The target is a bacterial CSD domain-containing protein.

Target sequence: MKGKIKRLIRERGFGFITAEDDKEVFFHRSALAEEDFDALEEGTSVEFNLEEGPKGSRAVSVRVDS

Starting nanobody, numbered sequentially along the chain: QVQLQESGGGLVQAGGSLRLSCAASGRTFSRYDMGWFRQAPGKEREFVATVDPSGVLTVYADFVKGRFTLSRDNAKNMVYLQMNSLKPEDTAVYYCGAINTNTDDPDDPPGVYWGQGTQVTVSS

Computed backbone of the complex, before any changes:
Amino acid sequence: MKGKIKRLIRERGFGFITAEDDKEVFFHRSALAEEDFDALEEGTSVEFNLEEGPKGSRAVSVRVDS
Amino acid sequence: QVQLQESGGGLVQAGGSLRLSCAASGRTFSRYDMGWFRQAPGKEREFVATVDPSGVLTVYADFVKGRFTLSRDNAKNMVYLQMNSLKPEDTAVYYCGAINTNTDDPDDPPGVYWGQGTQVTVSS
């Protein structure tokens, strides 16, 4: 699934992705596959998997899509 | 689980003010980052503001430009968004969110608990 990083709260280690269907998806720094969270920028294109849970969807296996 | 109930929305004239409230119940409120998001009709949901568990680190979207103030009262399990100098483009449904950033509890993984939303309408 593809999207763009909409917002990063760097000091707290989380952010939000606008997915290709315009839905907002939460991610935590622990969901990054191989990237350094502190090096990410808002507007970066990413690929990720959705994980369903009691709190709804979140992004996992997040990686930069060059 | 955490349950969130927003209140304080309504109709207001441009230049006016509203104070949104978010009442939290359930698990320990004081461990969550708290935030406000908004969604106008036909637009994507957008970040407005977040505050960390201590109430010290507050982050605002660029469009806020000092017009909104986010605060929290951990003793009352309340979050407040004071909105001043409101503009028609601030019209949206405003959602409260409780953000878990902890990775050490497998029964409560990182993620967001969302409220139901409260309508804010700013007339010109």

All structures and binding outcomes here were computed rather than measured.

The first trial changed binder Pro53 to Leu in CDR2 and Tyr113 to Val in CDR3, and the predicted affinity did not appreciably move. Leu53 only grazed target Arg12, where proline had packed, while Val113 still lay against target Lys55. Binder Asp33 lost contact with target Phe14, and binder Pro109 its backbone hydrogen bond to Lys55. The starting design remained the parent sequence.

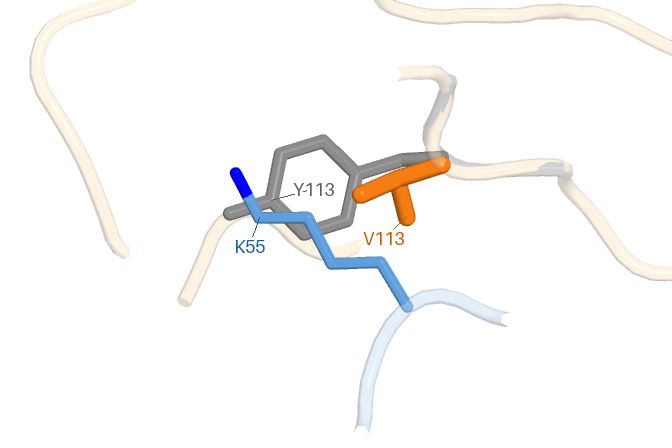
Tyr113 to Val beside target Lys55, with the old side chain gray, the new one orange and the target residue blue. These views use one predicted model apiece and draw its polar contacts as dashes; the text follows the consensus of the predictions, so the two can differ.

For the Tyr113 to Phe variant, predicted binding persisted about unchanged. Both rings rested on target Lys55, suggesting that the tyrosine hydroxyl added little in this background. The mutation was not kept.

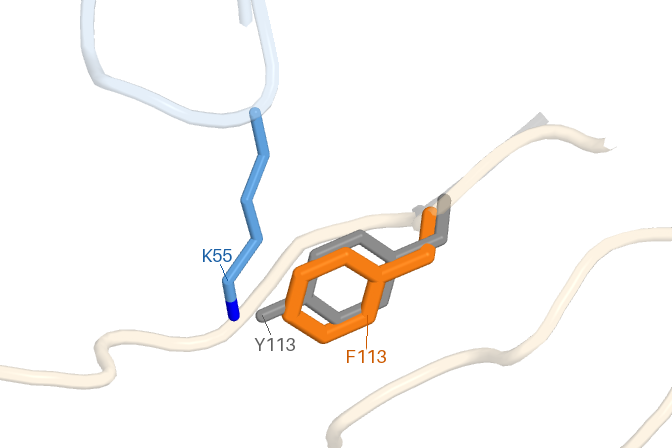
Tyr113 to Phe, shown with target Lys55.

What Thr101 to Lys in CDR3 did to modelled binding was weaken it. Threonine had touched target Phe14 and made a backbone hydrogen bond to target His28. Lysine contacted both but lacked that bond and brought its positive charge near target Arg12, so repulsion is a plausible cause. Binder Pro110 also came away from target Phe26.

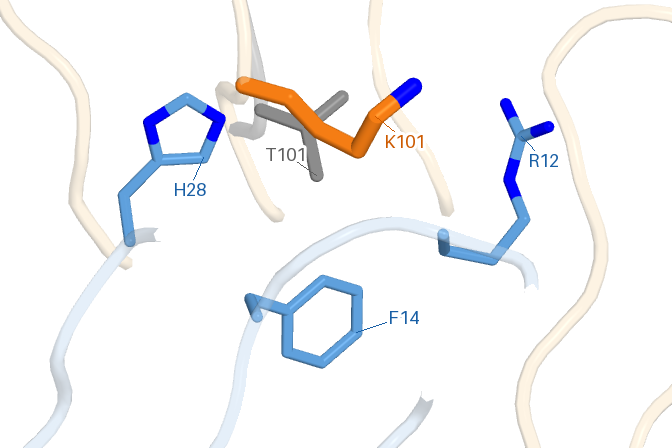
Thr101 to Lys among target Arg12, Phe14 and His28.

The binder bearing Asp108 to Asn and Val112 to Met, both in CDR3, was predicted to engage the target more tightly than the parent sequence did. Asn108 gave up a salt bridge to target Lys55. Where valine had reached only target Phe26, the longer, flexible Met112 also reached Phe16 and formed a main-chain hydrogen bond with target Ser57.

Nearby, the backbone bond to Lys55 passed from binder Pro109 to Asp107, while binder Tyr113 bonded to the Lys55 backbone and settled against target Gly56. The loop seems to have found a better seat, though neither mutation can be credited alone. Both entered the parent sequence.

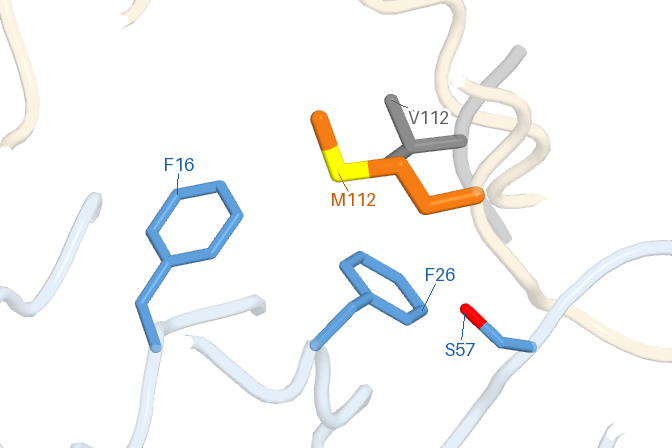
Val112 to Met with target Phe16, Phe26 and Ser57.

Swapped into this new parent sequence, Ile99 to Thr and Met112 to Trp in CDR3 impaired predicted binding. Both positions kept their target partners, and some contacts appeared elsewhere, but binder Asp107, Pro110 and Tyr113 lost hydrogen bonds. Polar threonine may suit target Phe14 and Phe26 poorly, or the bulky indole may have displaced the loop.

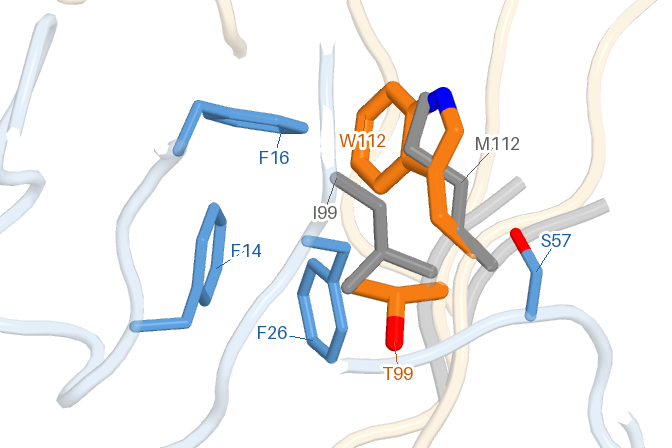
Met112 to Trp and Ile99 to Thr with target Phe14, Phe16, Phe26 and Ser57.

With Tyr113 to Asp, the modelled association deteriorated sharply. Aspartate gained a salt bridge to target Lys55 but gave up tyrosine's bond to that residue's backbone and its contact with target Gly56. The backbone bonds from binder Asp107 to Lys55 and from Met112 to target Ser57 went too. A charge pair apparently could not replace a ring that now helped seat the loop.

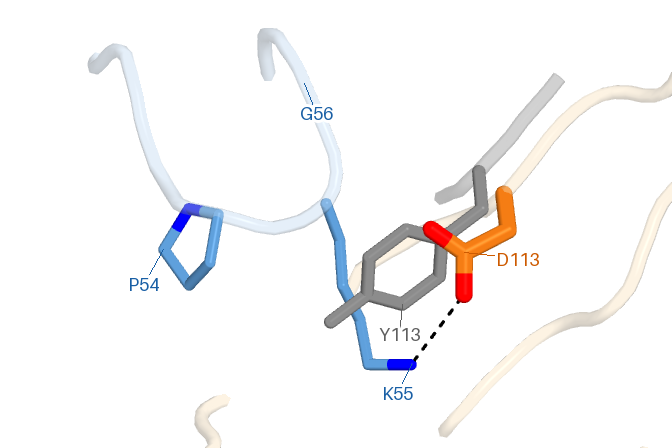
Tyr113 to Asp beside target Pro54, Lys55 and Gly56.

Under Asp107 to Gly in CDR3, the computed affinity moved far downward. The backbone bond to target Lys55 vanished, leaving glycine without a lasting contact. Binder Met112 lost its bond with target Ser57, and binder Tyr113 lost its hydrogen bond and its contact with target Gly56. Since glycine can still make backbone bonds, the likelier problem was altered loop shape or flexibility.

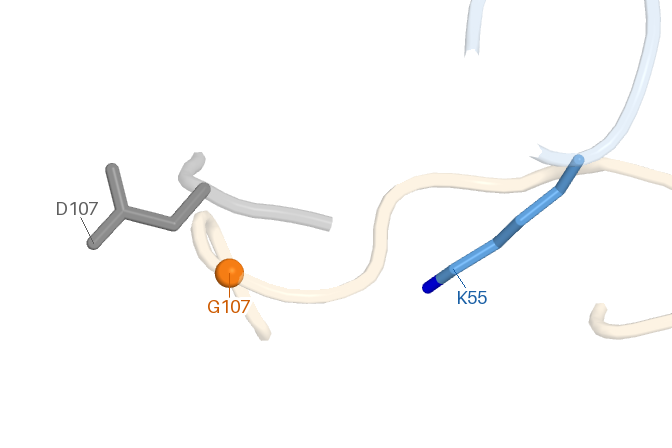
Asp107 to Gly, shown with target Lys55.

For the variant combining Pro53 to Leu with Ile99 to Leu, binding was predicted to deteriorate. Position 53 still only brushed target Arg12, while Leu99 added target Phe16 to isoleucine's partners, Phe14 and Phe26. These contacts do not explain the decline. Leu53 had been tolerated in the first trial, which casts suspicion on Leu99 without isolating it.

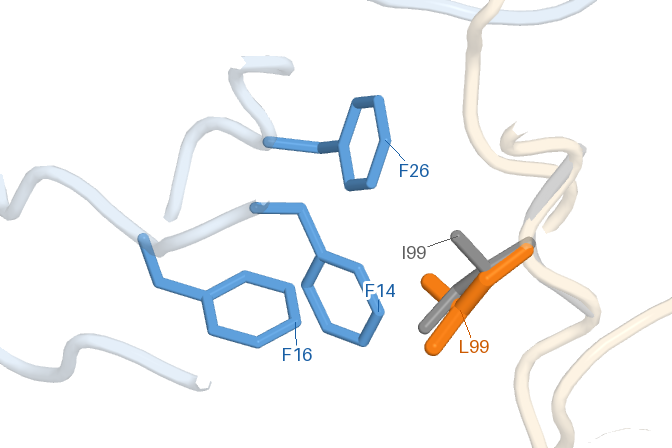
Ile99 to Leu with target Phe14, Phe16 and Phe26.

What Gly111 to Ser and Met112 to Pro in CDR3 did to expected binding was weaken it greatly. Ser111, like glycine, made only glancing contacts. Pro112 kept target Phe26 but lost Phe16 and the main-chain bond with Ser57, and binder Asp107, Pro110 and Tyr113 lost hydrogen bonds as well. Proline has no amide hydrogen and restricts the backbone, which could account for this, although serine may have contributed.

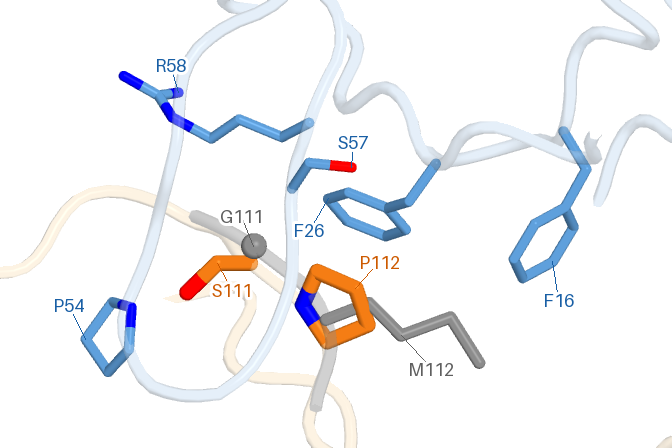
Met112 to Pro and Gly111 to Ser with target Phe16, Phe26, Pro54, Ser57 and Arg58.

The binder bearing Ile99 to Trp and Asn108 to Glu was modelled as engaging far less tightly than the parent sequence. Trp99 reached target Phe16 as well as Phe14 and Phe26, and Glu108 hardly met target Lys55, much like asparagine. Binder Thr50 and Met112 even gained contacts, so lost packing offers no explanation. Strain from the large indole is one possibility.

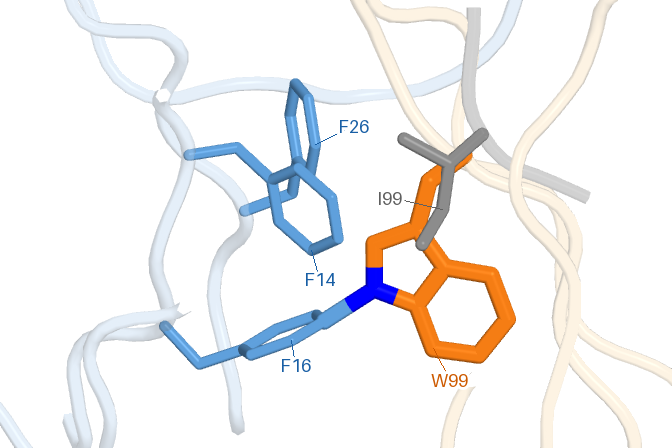
Ile99 to Trp among target Phe14, Phe16 and Phe26.

Swapped into the parent sequence, Asp33 to Ser in CDR1 severely impaired predicted binding. Aspartate had formed a salt bridge with target Arg12 and leaned on target Phe14, whereas the short, neutral serine only skimmed Arg12. No other contacts changed, which argues that this charge pair was an important anchor.

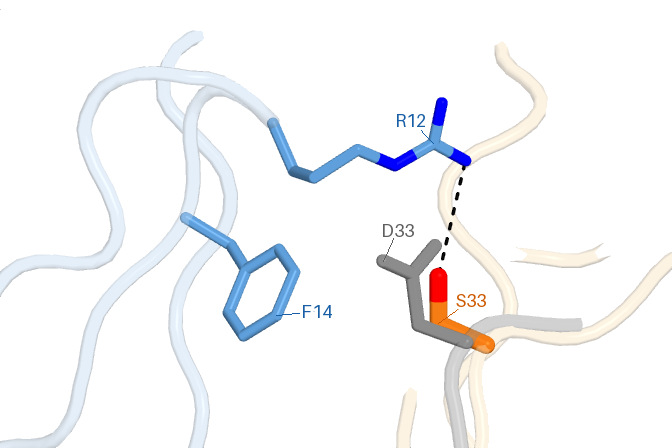
Asp33 to Ser beside target Arg12 and Phe14.

With Asp107 to Leu and Asn108 to Asp, the computed association deteriorated greatly. Asp108 restored the original salt bridge to target Lys55, but Leu107 lost the backbone bond to that residue. Binder Met112 and Tyr113 shed the same contacts as they had with Gly107. Such similar losses from very different replacements suggest that Asp107 itself helped shape the loop.

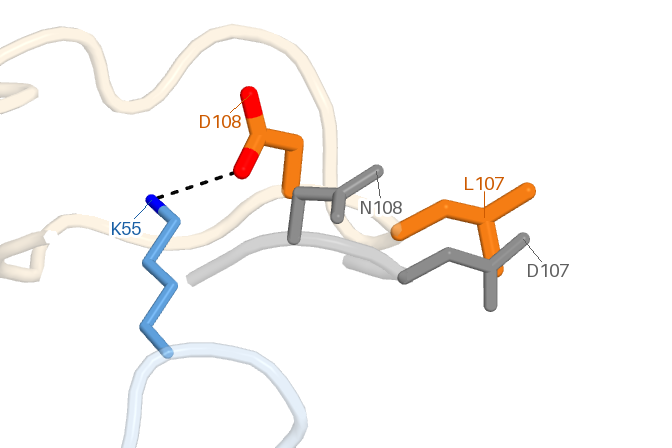
Asn108 to Asp and Asp107 to Leu with target Lys55.

Under Tyr113 to Trp, the predicted affinity moved upward. Tryptophan stayed against target Lys55 and Gly56 but hydrogen-bonded to the backbone of target Pro54 instead of Lys55. Its broad ring and differently placed donor probably fitted this target loop better. Trp113 joined Asn108 and Met112 in the parent sequence.

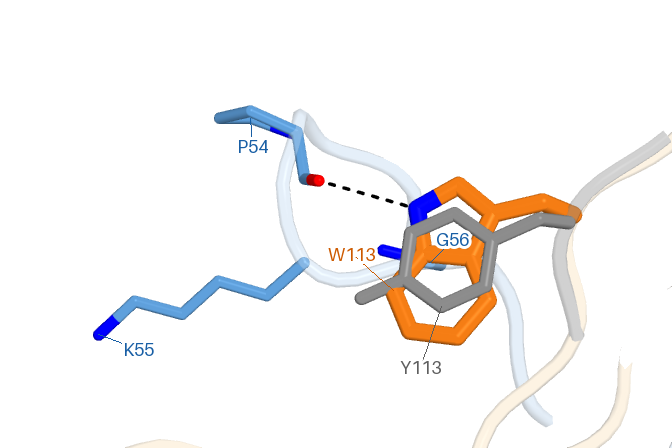
Tyr113 to Trp with target Pro54, Lys55 and Gly56.

For the Asp52 to Arg variant in CDR2, modelled binding deteriorated steeply. Both side chains lay against target Arg12, but arginine put a positive charge where a negative one had been, making repulsion a likely cause. Binder Leu57 also lost contact with Arg12, and binder Trp114 with target Glu24.

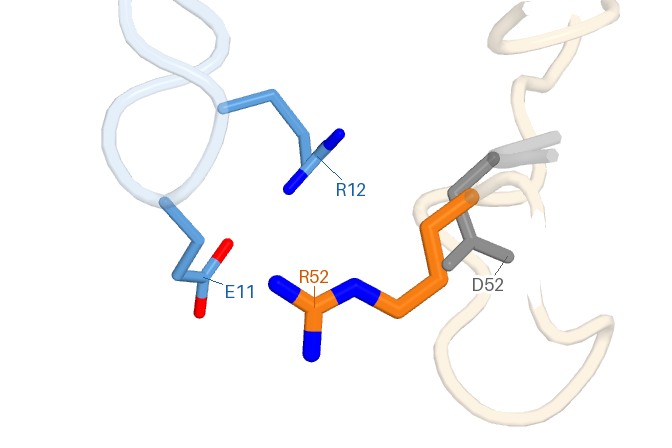
Asp52 to Arg beside target Glu11 and Arg12.

What Pro53 to Ser did to predicted binding was leave it about as it was. Proline's faint contact with target Arg12 disappeared, along with some packing by binder Asp33, Leu57 and Thr101. Position 53 therefore looked peripheral, and the parent sequence kept proline.

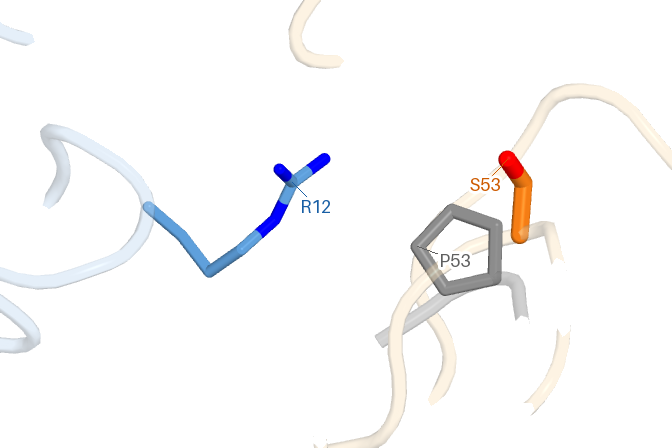
Pro53 to Ser, shown with target Arg12.

The binder bearing Asp52 to Glu in CDR2 and Pro109 to Leu in CDR3 was expected to engage much less tightly than the parent sequence. The two positions still met target Arg12 and Arg58, respectively, but binder Pro110 lost its backbone bond to Arg58. Removing a proline may have loosened CDR3, or the longer acid may have fitted poorly; this trial could not separate them.

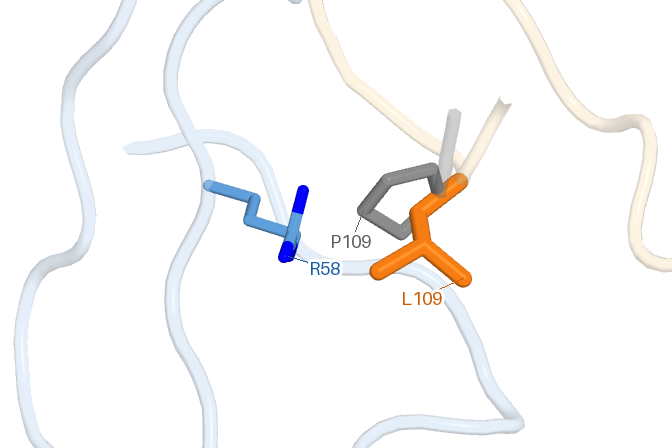
Pro109 to Leu beside target Arg58.

Swapped into the parent sequence, Thr101 to Val did not noticeably alter computed binding. Valine kept threonine's contacts with target Phe14 and His28 and added a backbone bond to His28. Binder Glu44 gained a hydrogen bond to target Thr18 but approached the like-charged target Glu24. A compact, neutral side chain seemed sufficient at 101, and threonine stayed.

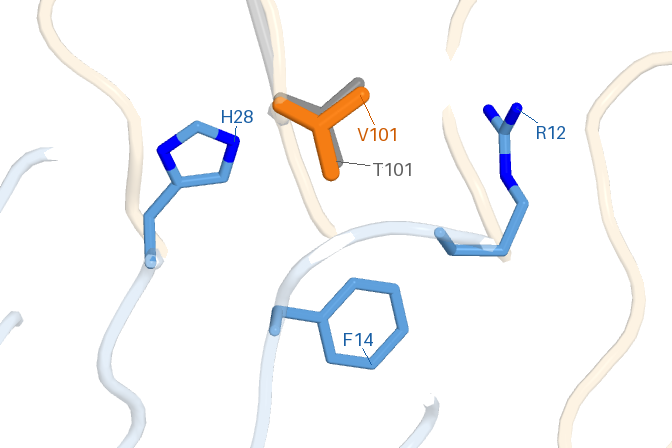
Thr101 to Val with target Arg12, Phe14 and His28.

With Val59 to Ala in CDR2, the predicted association seemed to hold. Valine had rested on target Ile9, whereas alanine only grazed it and Arg7, and binder Leu57 came away from target Glu11 and Arg12. A new backbone bond from binder Tyr60 to Arg7 may have compensated. The mutation was not carried forward.

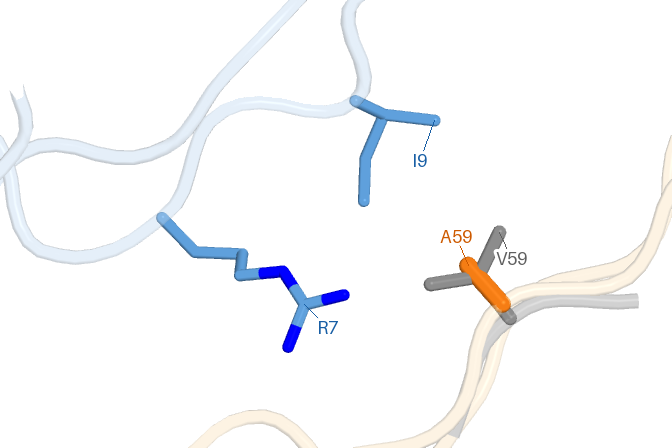
Val59 to Ala beside target Arg7 and Ile9.

Under Gly111 to Ser alone, the modelled affinity moved downward. Glycine had lightly touched target Phe26, Ser57 and Arg58, while serine pressed against target Gly56. Its neighbors Pro110 and Met112 each lost a backbone bond, to Arg58 and Ser57 respectively, and binder Glu44 left target Thr18. Glycine's small size or backbone freedom probably helped those neighbors align, and it was retained.

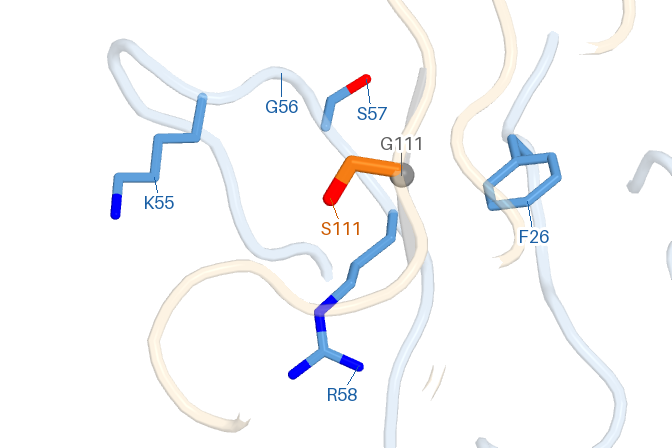
Gly111 to Ser among target Phe26, Lys55, Gly56, Ser57 and Arg58.

The best design overall carried Asp108 to Asn, Val112 to Met and Tyr113 to Trp. It was predicted to bind far better than the starting nanobody, and its interface was modelled with confidence.

Final sequence: QVQLQESGGGLVQAGGSLRLSCAASGRTFSRYDMGWFRQAPGKEREFVATVDPSGVLTVYADFVKGRFTLSRDNAKNMVYLQMNSLKPEDTAVYYCGAINTNTDDPDNPPGMWWGQGTQVTVSS

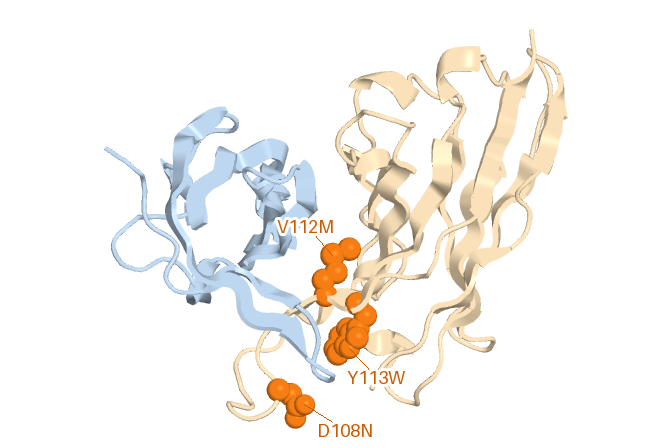
The whole final complex, with the target pale blue, the binder pale orange and side chains that differ from the start as orange spheres.

The predictions favor a binder whose CDR3 covers target Phe14, Phe16 and Phe26 with nonpolar side chains while hydrogen-bonding along the target loop from Pro54 to Arg58. On the binder, that means Ile99, a compact neutral residue at 101, flexible Met112 together with Asn108, and a large aromatic hydrogen-bond donor at 113, preferably tryptophan. Binder Asp107, Pro110 and Gly111, and possibly Pro109, appear to support the backbone bonds. Outside CDR3, the predictions favor aspartates at binder positions 33 and 52 around target Arg12, while positions 53 and 59 look more forgiving. The binder framework adds a salt bridge from Glu44 to target Lys6 and packing from Phe37 and Phe47, none of which was varied.

The predictions disfavor positive charge at binder positions 52 and 101, removal of Asp33 or Asp107, and serine at 111. Replacing Ile99, or putting proline or tryptophan at 112, also looks risky, though these were tried only alongside other mutations. A salt bridge to target Lys55 appears to be a poor trade when it costs the CDR3 loop its backbone hydrogen bonds.